# Exploring a minibinder's interface with NusB

The target was the transcription antitermination factor NusB from Erysipelothrix sp.: MIRQNERENAMIYLYQMLVKAEAKIEDILGDDGLLSDDFSGVIDNVLENIRNYRTLLDQQLIDWTFERLGFIEQAILLLALAEQKVLDTPKSVIIDEAIILSKKFSDEDSYKLVNATLDKVIQ

The starting design was an 88-residue minibinder: SKIREIMAKIEKLKKILRKEVEEVRKEQKVLKEIEKLVKEAGLPGDIQEKNENSLWNIRNELQARLLALQVAISKLENMYARLEKILQ

The binder met NusB with two helices. Helix 1 offered charged side chains to the target's loop around S106 and E108. Helix 2 ran from the target's R68 and F71, across a hydrophobic patch formed by I12, Y15 and F105, to L29 and D32.

Each design was compared with its parent, the best design up to that point. Substituted residues always belong to the binder, and their contact partners to NusB. All structures and outcomes here are computed predictions, untested at the bench.

## A64→G and L67→F

In helix 2, A64 grazed the target's Y15, while L67 nestled against I12, Y15 and F105. Predicted affinity decreased with this pair, and the complex could not be modelled reliably. Phenylalanine may have crowded the patch, or glycine may have loosened the helix.

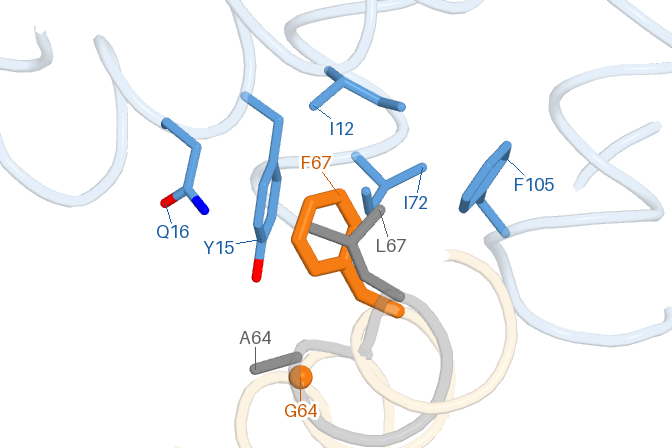
The L67→F and A64→G substitutions near target I12, Y15 and F105, with old side chains gray, new ones orange and target residues blue. In every panel, a dashed line is a polar contact in that particular model; the discussion ignores those that don't recur across predictions.

## W56→K and R82→H

W56 lay against the target's R68 and F71 and hydrogen-bonded to the backbone of R68 and L69. Farther along helix 2, R82 formed a salt bridge with D32. The design scored below the parent, with no dependable binding pose. Losing the broad aromatic ring, the charge pair or both could have been responsible.

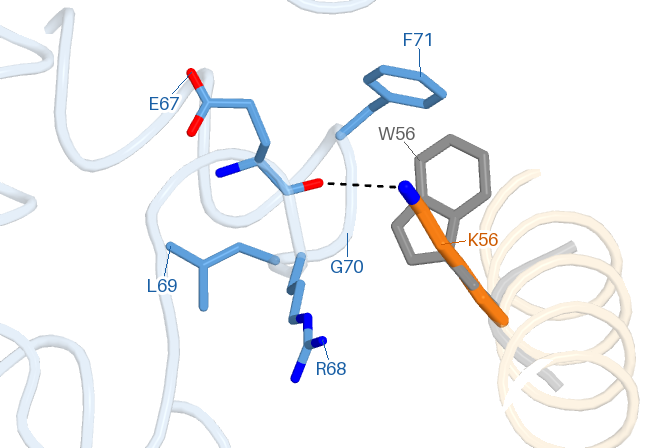
W56→K beside target R68, L69 and F71.

## S74→R

S74, in helix 2, only brushed the target's K104. With arginine there, predicted affinity increased sharply. The longer side chain reached N5, formed a salt bridge with E8, and hydrogen-bonded to N9 and the backbone of D32. Arginine's guanidinium group can engage several oxygen atoms at once, which apparently outweighed the loss of binder R82's salt bridge and N78's packing with D32. This design became the parent.

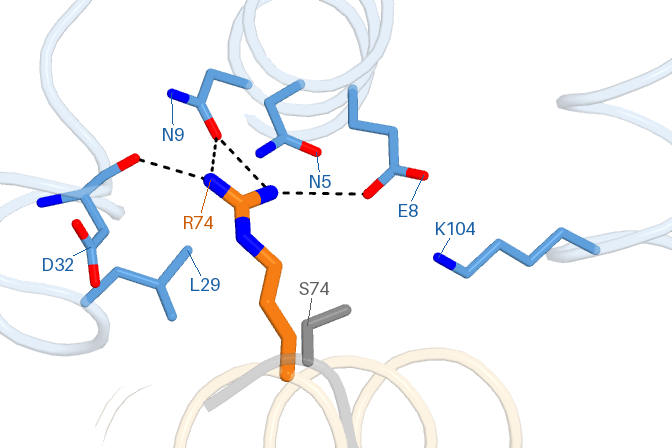
S74→R with target N5, E8, N9 and D32.

## L67→A and R74→K

L67 filled the hydrophobic patch, and R74 engaged the target's N5, E8, N9 and D32. Predicted binding was greatly reduced, and no credible pose emerged. Alanine probably left a gap, while lysine kept the charge without arginine's spread of hydrogen-bond donors.

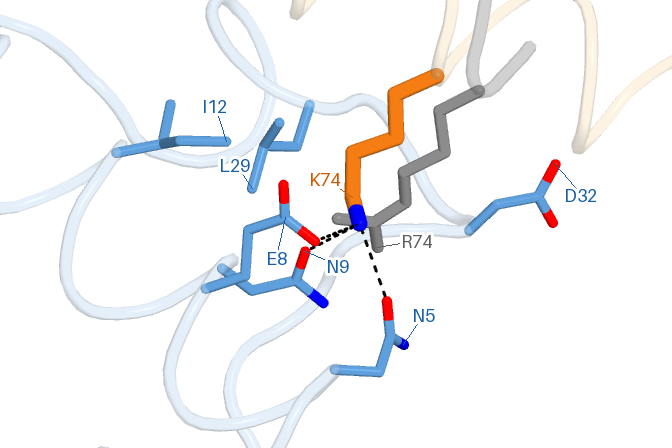
R74→K near target N5, E8, N9 and D32.

## R59→K and R74→T

R59, in helix 2, hydrogen-bonded to the backbone of target R68, while R74 held the polar cluster around E8. This combination scored below the parent. K59 found salt bridges with E73 and D107, and binder R82 regained D32, but T74 hardly reached E8 or K104. The new charge pairs seemingly could not replace R74's network.

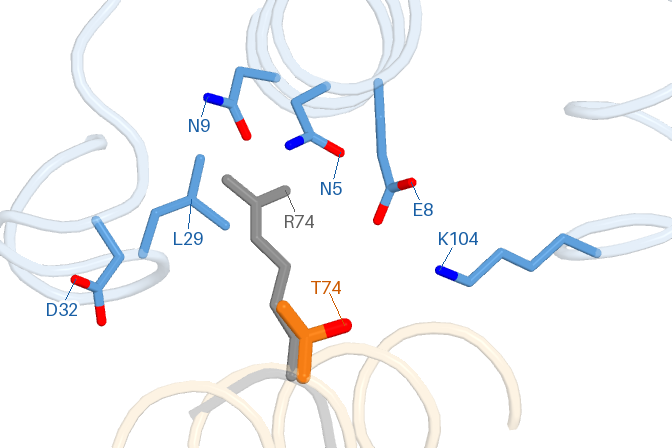
R74→T near target E8, N9 and K104.

## A64→G

Made alone, this substitution removed the methyl group that skimmed the target's Y15. Predicted affinity decreased. Glycine kept a similarly faint contact, so the interface offered little explanation; its poor helix propensity is a plausible cause.

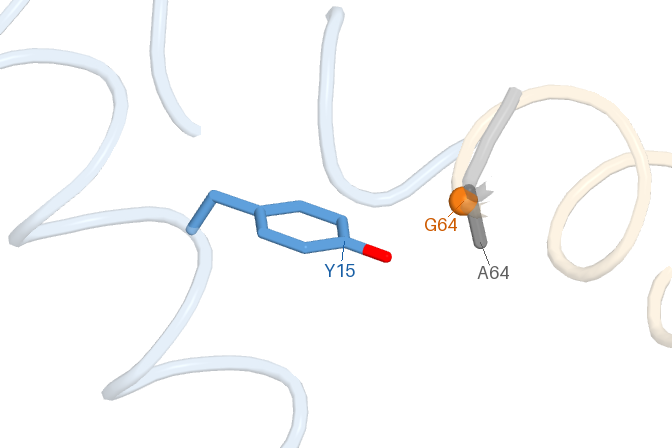
A64→G beside target Y15.

## R25→Q and R59→M

R25, in helix 1, hydrogen-bonded to the backbone of target K103, K104 and S106 and paired with E108. R59 bonded to the backbone of R68. Predicted binding was essentially unchanged. Q25 kept the bonds to K103 and S106, while M59 had no lasting partner. Binder Q28 and K32 gained contacts around S106 and D107, perhaps offsetting the losses. The parent was retained.

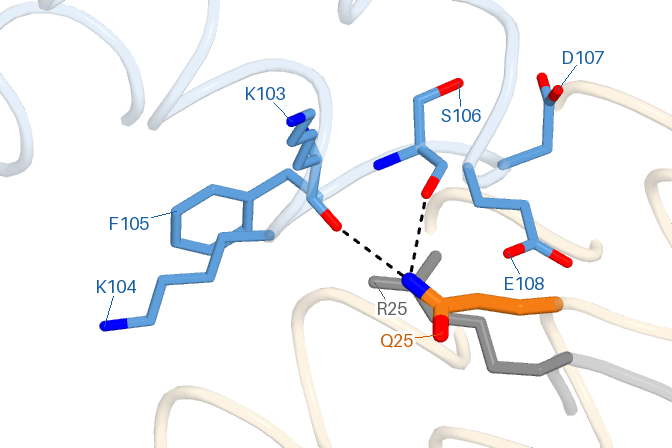
R25→Q along the target's K103 to E108 stretch.

## Q28→K and A64→V

Binder Q28, in helix 1, hydrogen-bonded to D107, and A64 sat lightly against Y15. The pair lowered predicted affinity. K28 formed a salt bridge with D107, and V64 reached the target's I25 and I28. However, binder K32 and E52 lost their salt bridges with D109 and R68, and binder K39 came near the like-charged R68. Those shifts, or valine's weaker helix preference, may explain the decline.

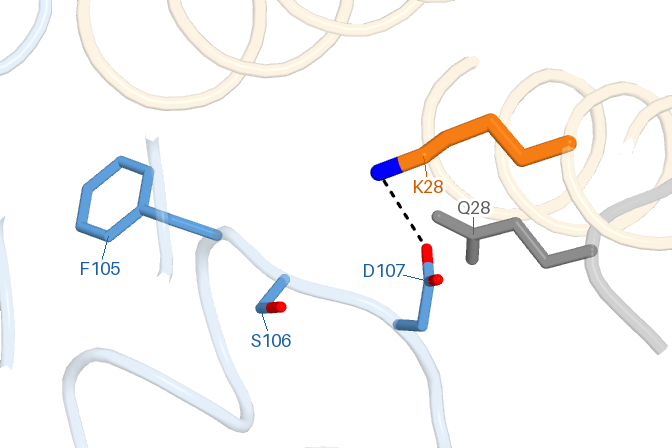
Q28→K near target S106 and D107.

## R25→A and Q28→F

Both residues faced the same stretch of NusB: R25 held the backbone around K104 and the side chain of E108, and Q28 bonded to D107. Predicted binding improved. A25 made no steady contact, but F28 lay against S106 and D107. Binder R59 also left R68 for salt bridges with E73 and D107 and a hydrogen bond to S106. The ring's flat surface and this rearrangement may both have helped, though neither substitution was tried alone. Both were carried forward.

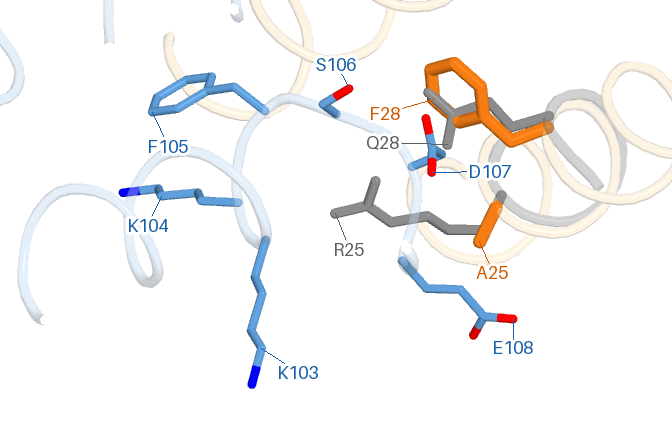
R25→A and Q28→F facing target S106, D107 and E108.

## F28→H and L66→A

F28 covered the target's S106 and D107, and L66, in helix 2, leaned on F105 and S106. The design scored far below the parent. H28 kept only D107, A66 scarcely met F105, and binder R74 lost its salt bridge with D32. The smaller side chains probably left this region poorly packed.

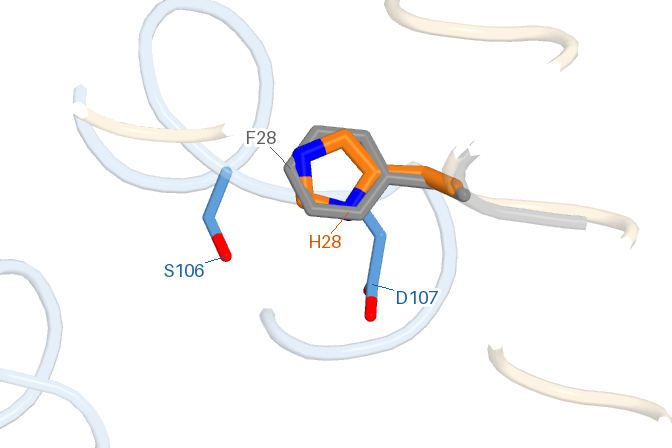
F28→H beside target S106 and D107.

## Q63→K and N78→L

In helix 2, Q63 rested on the target's I72 and hydrogen-bonded to its backbone, E73 and S106. N78 hydrogen-bonded to D32. Predicted affinity fell steeply. K63 paired with E73 and kept S106 but lost the backbone bond, while L78 could only press against D32. Binder K32 and W56 also lost contacts. Lysine cannot both donate and accept hydrogen bonds as glutamine does, and leucine suits a carboxylate poorly, so either could have contributed.

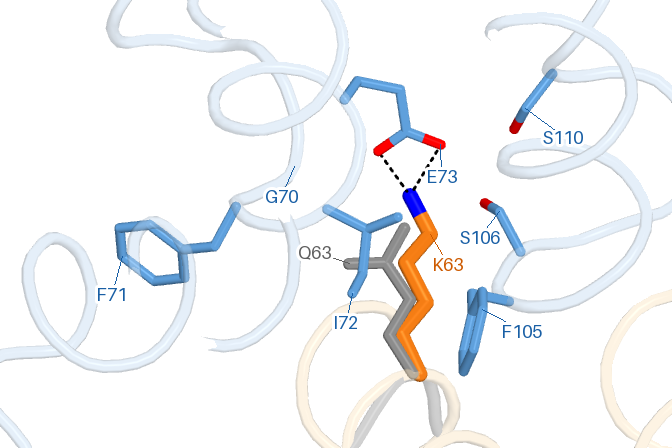
Q63→K among target I72, E73 and S106.

## L66→P

L66 sat against the target's F105 and S106. Proline caused a large decrease in predicted affinity and left the binder's placement uncertain. Lacking a backbone NH, it likely distorted helix 2 in the middle of the interface.

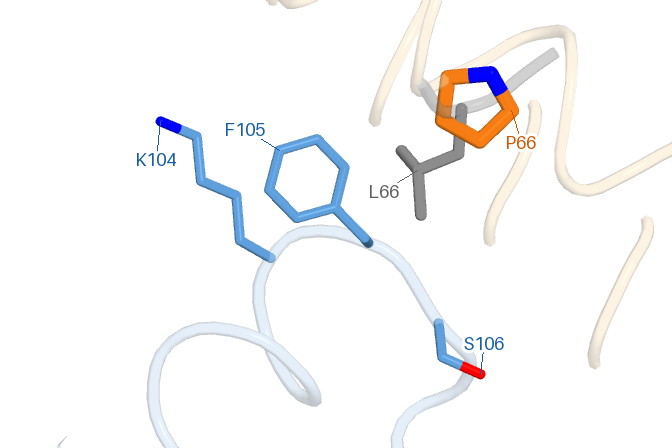
L66→P near target F105 and S106.

## L67→W and R74→Q

L67 occupied the I12, Y15 and F105 patch, while R74 paired with E8 and D32 and bonded to N9. Predicted binding was much reduced. W67 extended to the target's Q16 and I28, but Q74 made only glancing contact with E8 and K104. Binder V71 and K75 lost packing against L29 and I28. Tryptophan may have displaced the helix, though losing arginine could itself explain the result.

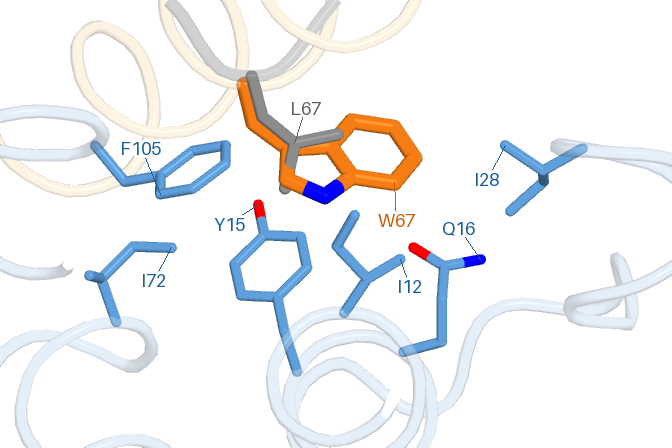
L67→W with target I12, Y15, Q16, I28 and F105.

## F28→Y and R59→N

F28 lay over the target's S106 and D107, and R59 engaged E73, S106 and D107. This design scored below the parent. Y28 preserved the ring's contacts, but N59 merely grazed G70, and binder K32 let go of D109. The lost salt bridges seem the likelier cause, although R59 had been replaceable in an earlier parent where it bound R68.

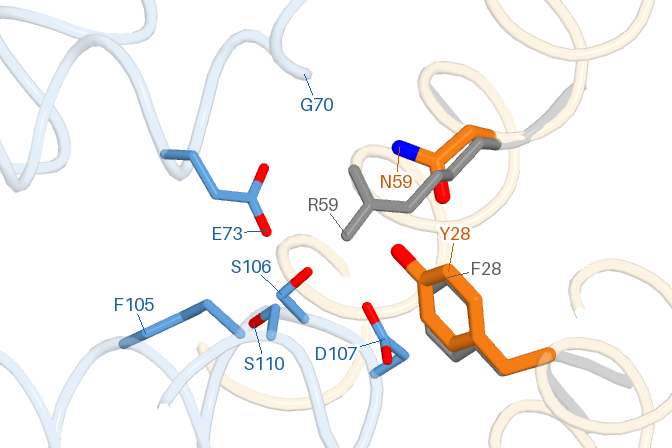
F28→Y and R59→N near target G70, E73, S106 and D107.

## K32→L

Binder K32, in helix 1, formed salt bridges with D107 and D109. Leucine decreased predicted affinity substantially. It still touched D107 but offered no countercharge, which this acidic stretch appears to need. Contacts also disappeared along helix 2, including L67's with I12 and R74's salt bridge with D32.

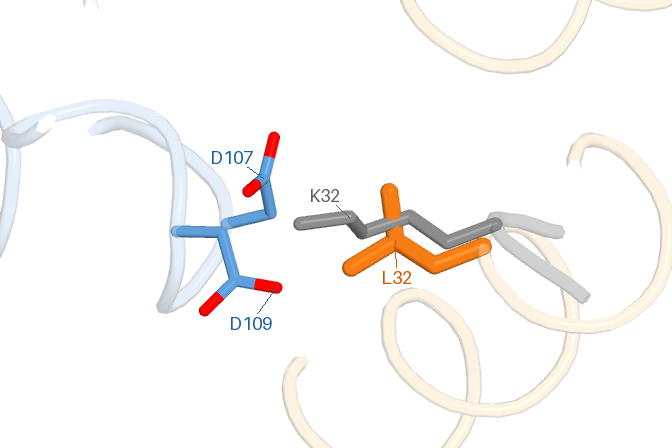
K32→L facing target D107 and D109.

## A68→M and V71→L

In helix 2, A68 had no consistent partner, and V71 touched the target's L29. Predicted affinity increased. L71 reached I28 as well as L29, whereas M68 remained without a stable contact. Better hydrophobic filling by leucine is the likeliest explanation, but an indirect effect of methionine cannot be excluded. Both substitutions passed into the new parent.

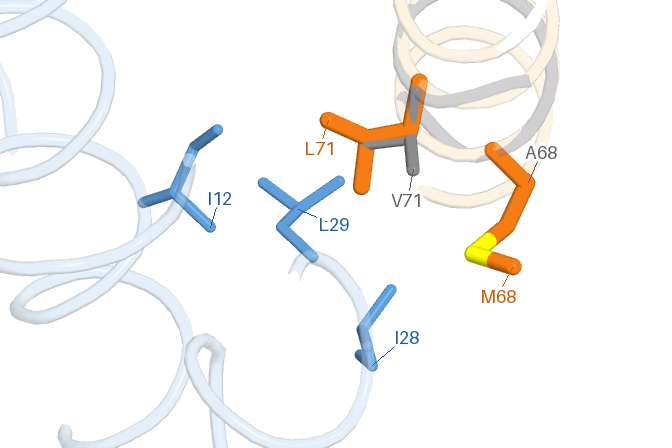
V71→L and A68→M near target I12, I28 and L29.

## L66→T and R74→S

L66 contacted the target's F105 and S106, while R74 spanned N5, E8, N9 and D32. The pair scored well below the parent. T66 retained only F105, and S74 made just a faint contact with E8. Reversing the earlier arginine gain probably accounted for much of the drop.

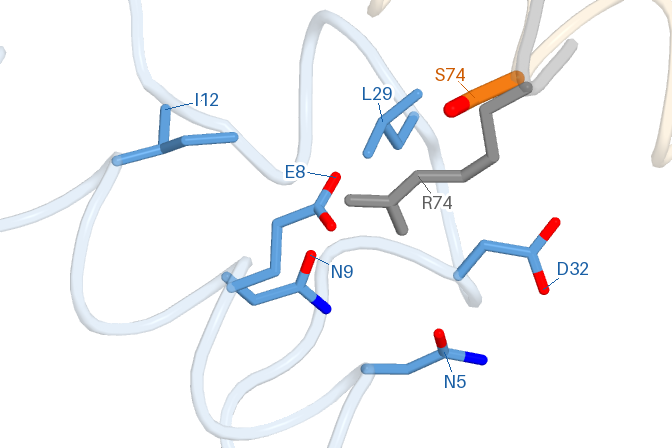
R74→S near target N5, E8, N9 and D32.

## Q63→Y

Q63 fitted against the target's I72 and hydrogen-bonded to E73 and S106. Predicted binding was severely reduced with tyrosine, and no trustworthy pose was found. The rigid ring was probably too large for this polar niche.

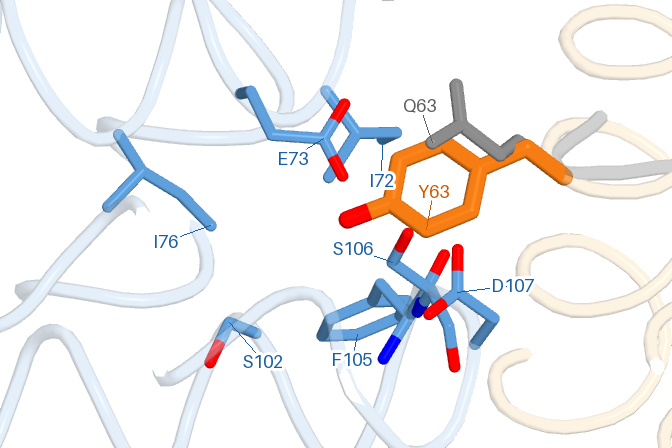
Q63→Y laid onto the parent's pose, with target I72, E73, F105 and S106.

## Q63→K and K75→E

Q63 bridged the target's E73 and S106. K75, also in helix 2, lay along I28 and L29 and bonded to the backbone of I28. Predicted affinity decreased greatly, leaving the pose unresolved. Lysine may have mismatched Q63's niche, while glutamate could not donate K75's hydrogen bond.

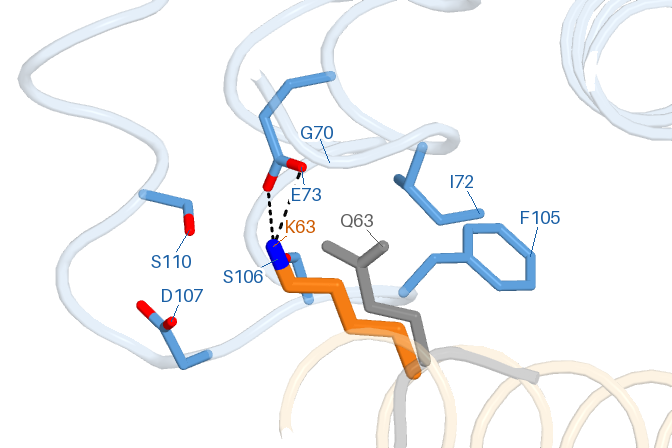
Q63→K near target I72, E73 and S106.

## What NusB wants from a binder

The best design combined R25→A, Q28→F, A68→M, V71→L and S74→R. It scored far above the start, with a confidently modelled interface.

Its sequence was: SKIREIMAKIEKLKKILRKEVEEVAKEFKVLKEIEKLVKEAGLPGDIQEKNENSLWNIRNELQARLLMLQLAIRKLENMYARLEKILQ

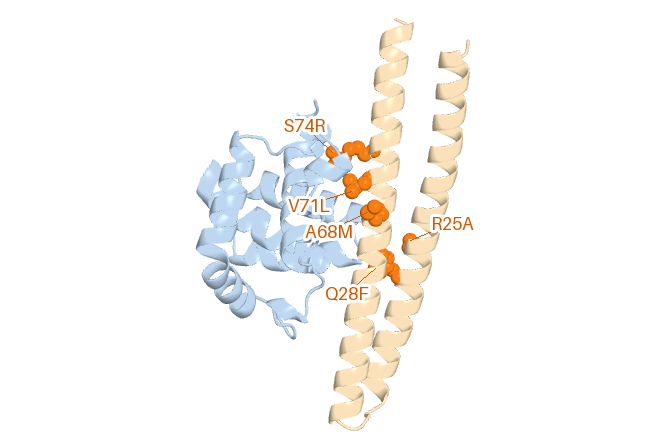
The final complex, with NusB pale blue, the binder pale orange and side chains that differ from the start as orange spheres.

The predictions favor positive charge opposite NusB's acidic residues. The clearest cases are arginine at binder position 74, reaching E8, N9 and D32, and lysine at 32, facing D109. Arginine at 59 also suits E73 and D107, while glutamine at 63 fits the polar niche between E73 and S106.

Around those anchors, the predictions favor leucines at binder positions 66, 67 and 71, covering the target's F105, I12, Y15, I28 and L29, and phenylalanine at 28 over S106 and D107. Binder W56, N60, Q70 and K75 complete the modelled interface by combining packing with hydrogen bonds to the target's backbone. Many of these preferences rest on paired substitutions or contacts alone, and are less certain.

The models argue against glycine at 64, proline at 66, a bulky ring at 63, and giving up the long, positive side chains at 32 and 74.